Swapping side chains on a nanobody against a hemerythrin-like protein

The starting design was a 122-residue nanobody (VHH), modelled against the helices of a hemerythrin-like domain-containing protein from Gammaproteobacteria incertae sedis.

Target sequence: MSALTDELKADHAWVLEKLEEVKRKGIVSEDAVETLMSIKNALIGHLQKEDAKLYPVLNKAAESDNRLKNNLKIFAKDMEQITADAIAFFDRYSTTTSDSAFAEDIGALFSRLKRRISTEEKMLYSEYDKVS

Starting nanobody: QVQLQESGGGLVQAGGSLRLSCAVSGSIFVFAEMDWYRQAPGKQRELVASLTILGSTNYADSVKGRFTITRDNAKNTVYLQMNSLKPEDTAVYYCHAERLLKGALGGDYDYWGQGTQVTVSS

All structures and effects on binding described here came from computation, not experiment. Numbering runs sequentially along each chain and follows no antibody scheme.

CDR3 made most of the contacts, with nanobody residues 99 to 105 lying against the target's L47, Q48, D51, Y55, N59, A76, M79 and E80. CDR1 rested on the target's E80 and A84, and CDR2 on its N41 and I44. The nanobody's framework residue N73 hydrogen-bonded to the target's D91. Each variant carried one or more swaps in the nanobody and was compared with the reference, the best design up to that point.

1. L101I changed a CDR3 leucine that lay against the target's L47, M79 and E80 and made a backbone hydrogen bond to D51. With the starting design as the baseline, the swap kept predicted affinity about level, and the reference stayed. Isoleucine still touched L47 but traded the other contacts for Q48. A greasy side chain of the same size was apparently an adequate substitute.

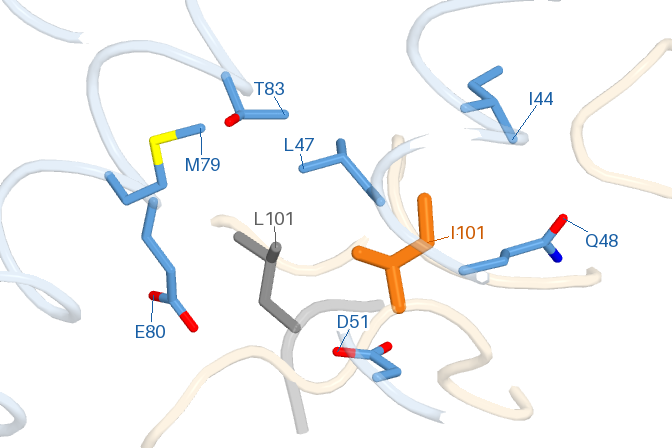
L101I near the target's L47, Q48, M79 and E80, with the old side chain gray, the new one orange and target residues blue. Only one of the repeated predictions is pictured each time, with dashes for its possible hydrogen bonds; the discussion ignores those that don't recur across predictions.

2. F29S replaced a CDR1 phenylalanine that had no steady contact with the target. What the swap did was boost predicted binding, and this variant became the reference. Serine settled against the target's A84 and I87, while the nanobody's V30 gained contact with E80 and its I53 with I87. A smaller side chain probably let the loop approach this helix more closely.

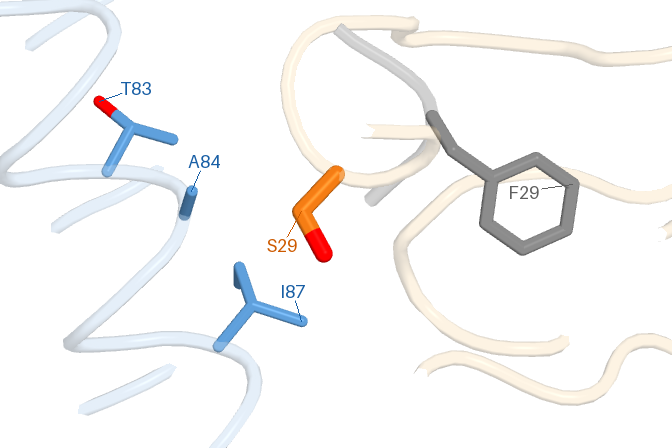
F29S beside the target's T83, A84 and I87.

3. G103R altered a CDR3 glycine whose backbone hydrogen-bonded to the target's D51 and N59. Modelling suggested that the binder gained affinity, and the swap was carried forward. Arginine formed salt bridges with the target's E50 and D51, hydrogen-bonded to the backbone of L47, and lay against Y55 and A76, while keeping the backbone bond to N59. Reaching two acidic residues with one long, positive side chain seemed to outweigh the like charge of the target's R116 nearby.

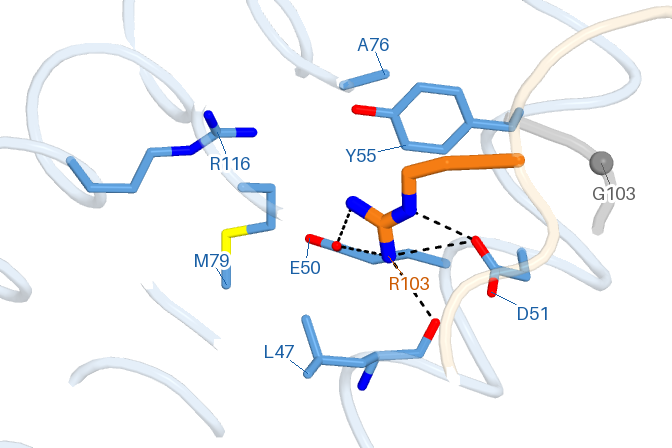
G103R among the target's L47, E50, D51, Y55, A76 and R116.

4. L54K changed a CDR2 leucine resting on the target's K40, N41 and I44. Against the reference, predicted affinity held at about baseline, and the swap was not kept. Lysine retained N41 and I44 but lost K40. Its hydrocarbon stem may have done much of the leucine's job.

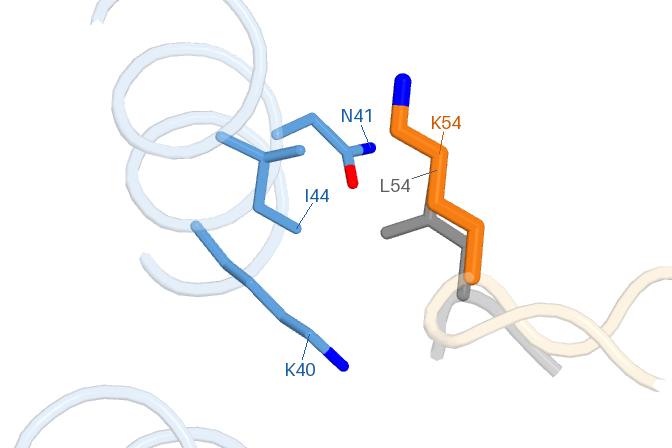
L54K next to the target's K40, N41 and I44.

5. L101E returned to the CDR3 leucine, still in contact with the target's L47, M79 and E80. Its effect was to reduce predicted binding sharply, so leucine stayed. The model could not place this variant with confidence, leaving no new contacts to interpret. A negative charge would plausibly be costly between hydrophobic residues and so near the target's acidic D51 and E80.

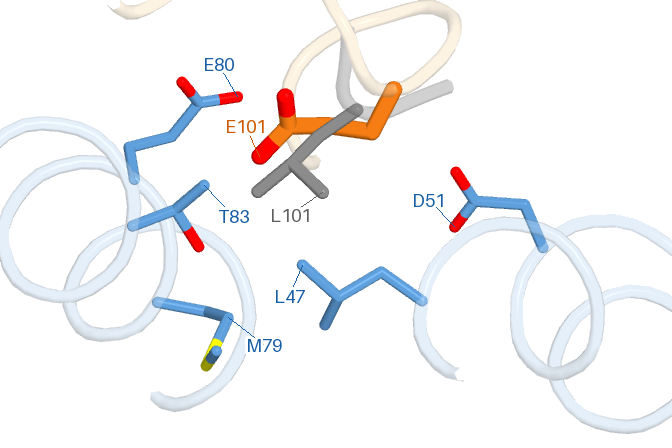
L101E, overlaid on the reference pose, with the target's L47, D51, M79 and E80.

6. S29V+L101Y+R103D changed the serine on the target's A84 and I87, the leucine on L47, M79 and E80, and the arginine paired with E50 and D51. Modelling suggested a large loss of affinity, and the variant was dropped. Valine kept the serine's contacts, and tyrosine kept the leucine's while adding D51. Aspartate lost both salt bridges and put a negative charge near the target's D51. That reversal was a likely contributor, but three simultaneous swaps could not be separated.

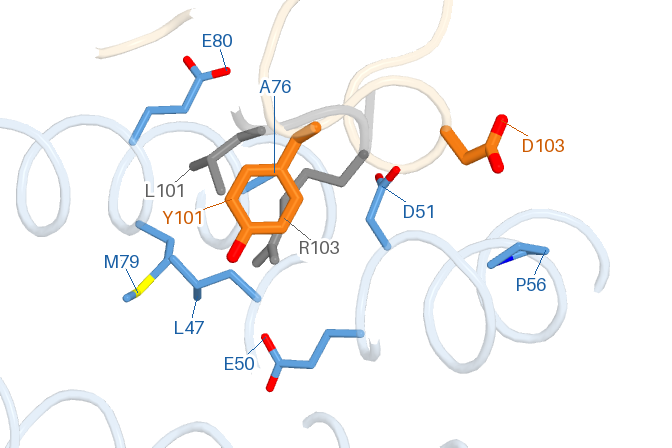
R103D and L101Y with the target's L47, E50, D51, M79 and E80.

7. S29D+L100R replaced the same serine and a CDR3 leucine that only grazed the target's I44, Q48, D51 and T83. Relative to the reference, the pair lowered predicted affinity greatly and was discarded. No reliable binding arrangement emerged. Both swaps placed charges near hydrophobic target residues, A84 and I87 in one case and I44 in the other, so either could have been responsible.

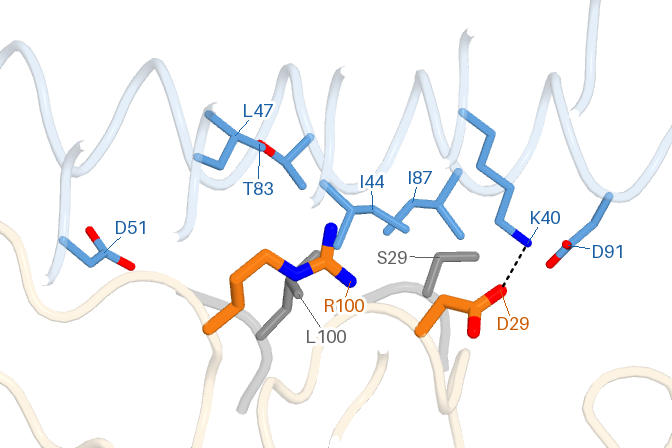
L100R and S29D with the target's I44, D51, T83 and I87.

8. L101F exchanged the leucine on the target's L47, M79 and E80 for an aromatic residue. The swap cut predicted binding steeply, and the reference was unchanged. Phenylalanine touched L47, E80 and T83 but no longer M79. Being hydrophobic was evidently not enough, and the broad, flat ring probably fitted this site less well than a branched chain.

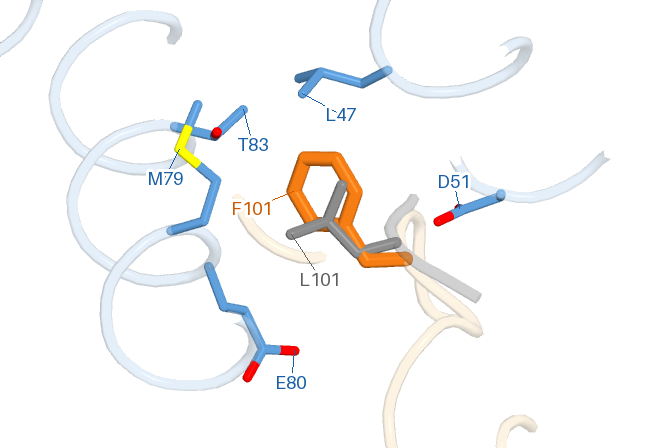
L101F among the target's L47, M79, E80 and T83.

9. R99Y changed a CDR3 arginine that formed a salt bridge with the target's E80. In the model, the binder lost affinity, and the swap was rejected. Tyrosine only brushed E80, and the nanobody's R103 lost its bonds to the target's E50 and the backbone of L47. The charge pair may therefore have helped to position the whole loop.

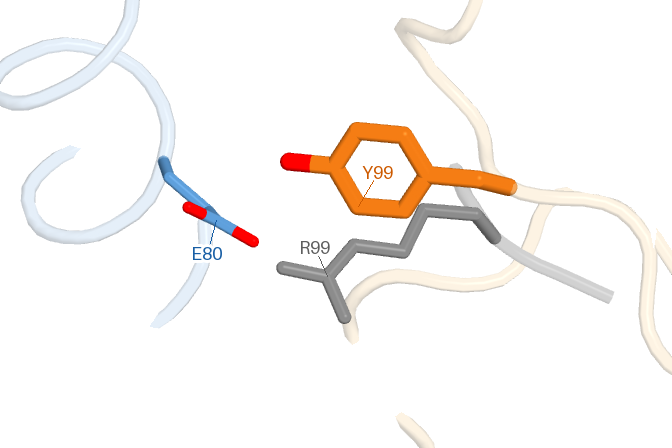
R99Y opposite the target's E80.

10. I53V+R99K altered that same arginine and a CDR2 isoleucine, which lay on the target's I44 and I87 with a backbone hydrogen bond to K40. Compared with the reference, the pair raised predicted affinity, and both swaps were carried forward. Valine preserved the isoleucine's contacts, and lysine preserved the salt bridge to E80. The contacts thus did not explain the gain, and neither swap could be credited alone.

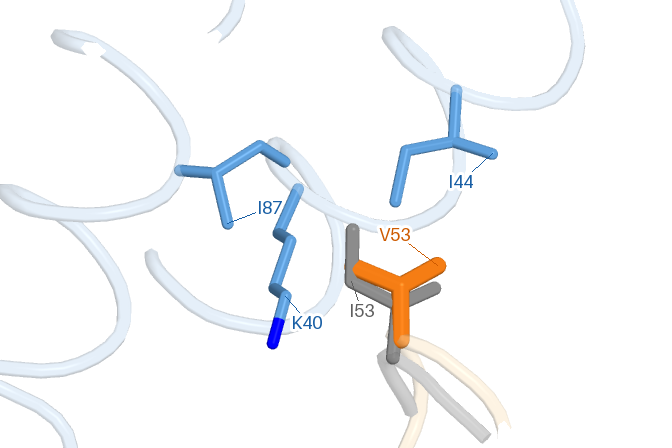
I53V beside the target's K40, I44 and I87.

11. S29T+A104L+L105P changed the serine on the target's A84 and I87, a CDR3 alanine without steady contacts, and a CDR3 leucine touching the target's N59. Together they boosted predicted binding, and the variant became the reference. Threonine added contact with A88 and a hydrogen bond to the backbone of A84. The new leucine reached the target's L72, K73 and A76, while proline stayed on N59. Extra packing and perhaps a stiffer loop could account for the gain, though each swap's share was unknown.

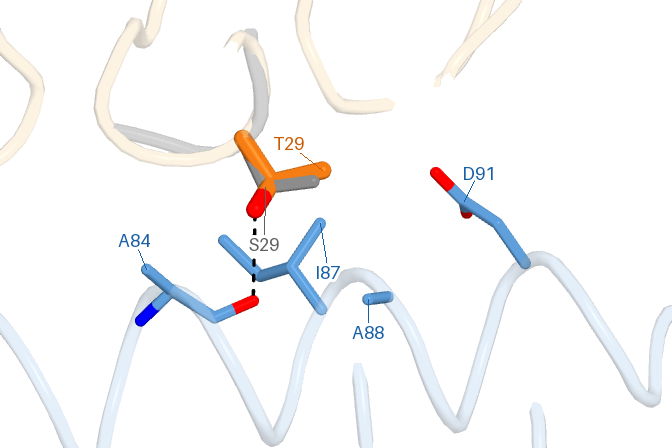
S29T near the target's A84, I87 and A88.

12. L100N replaced a leucine that by now rested on the target's I44 and Q48. Modelling suggested that the binder lost much of its affinity, so leucine was retained. The variant had no dependable docked position. Asparagine is similar in size but polar, which suggested that this spot needed a nonpolar surface against I44.

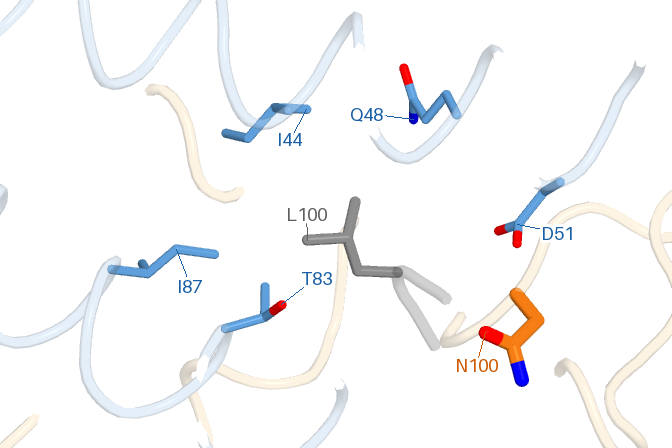
L100N, overlaid on the reference pose, with the target's I44 and Q48.

13. V53A+L101F+L104G changed the valine on the target's I44 and I87, the leucine on L47, M79 and E80, and the leucine on L72, K73 and A76. Predicted affinity fell far below that of the reference, and none of the swaps was kept. The model again found no convincing placement. L101F had already been costly alone, so the effect of trimming the other two hydrophobic side chains remained uncertain.

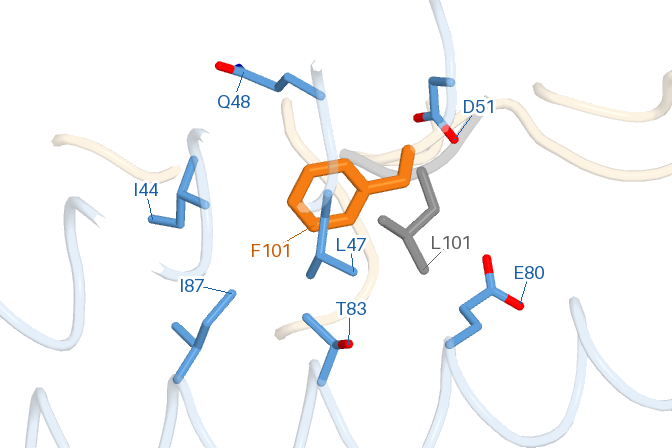
L101F with the target's L47, D51, E80 and T83.

14. L101Y, this time on its own, replaced the leucine on the target's L47, M79 and E80. It reduced predicted binding heavily, and the reference stood. Tyrosine kept all three contacts and added A76 and T83, but the nanobody's L100 came off the target's I44. Touching more residues did not mean fitting better: as with phenylalanine, the ring was probably too bulky.

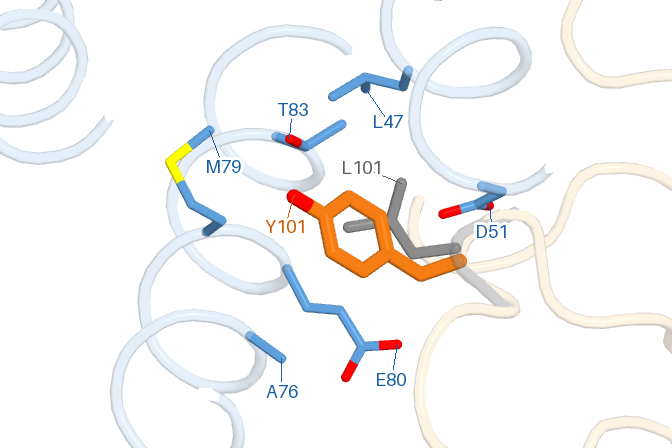
L101Y among the target's L47, A76, M79, E80 and T83.

15. R103A shortened the arginine that bridged to the target's E50 and D51 and lay against Y55 and A76. Modelling suggested a large drop in affinity, and arginine stayed. Alanine made backbone hydrogen bonds to D51 and N59 and touched D51 and P56, but the salt bridges and the bond to L47 were gone. Backbone bonding apparently could not replace the long, charged side chain.

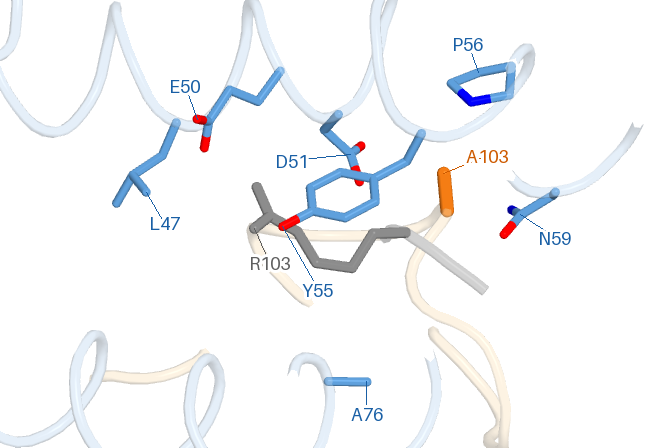
R103A with the target's E50, D51, Y55, P56 and N59.

The best design overall was variant 11, which differed from the start by F29T+I53V+R99K+G103R+A104L+L105P. It had a confidently modelled interface and was predicted to bind far better than the starting nanobody.

Final nanobody: QVQLQESGGGLVQAGGSLRLSCAVSGSITVFAEMDWYRQAPGKQRELVASLTVLGSTNYADSVKGRFTITRDNAKNTVYLQMNSLKPEDTAVYYCHAEKLLKRLPGGDYDYWGQGTQVTVSS

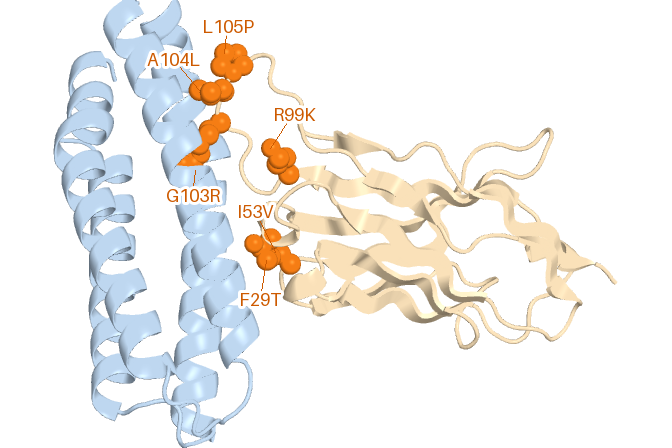
The whole final complex, with the target pale blue, the nanobody pale orange and the side chains that differ from the start as orange spheres.

For this target, the predictions favored a CDR3 combining positive charges with compact hydrophobic side chains. Arginine at nanobody position 103 met the target's E50 and D51, and lysine or arginine at 99 met E80. Between them, leucine at 100 covered the target's I44 and Q48, and leucine at 101 fitted against L47 and M79, with isoleucine about as good at an early stage. In CDR1, position 29 suited a small hydroxyl-bearing residue against the target's A84 and I87. Valine at 53, leucine at 104 and proline at 105 belonged to favored combinations but were never tested singly, while position 54 accepted leucine or lysine. The predictions argued against rings or a negative charge at 101, a polar residue at 100, and loss of the positive side chain at 99 or 103.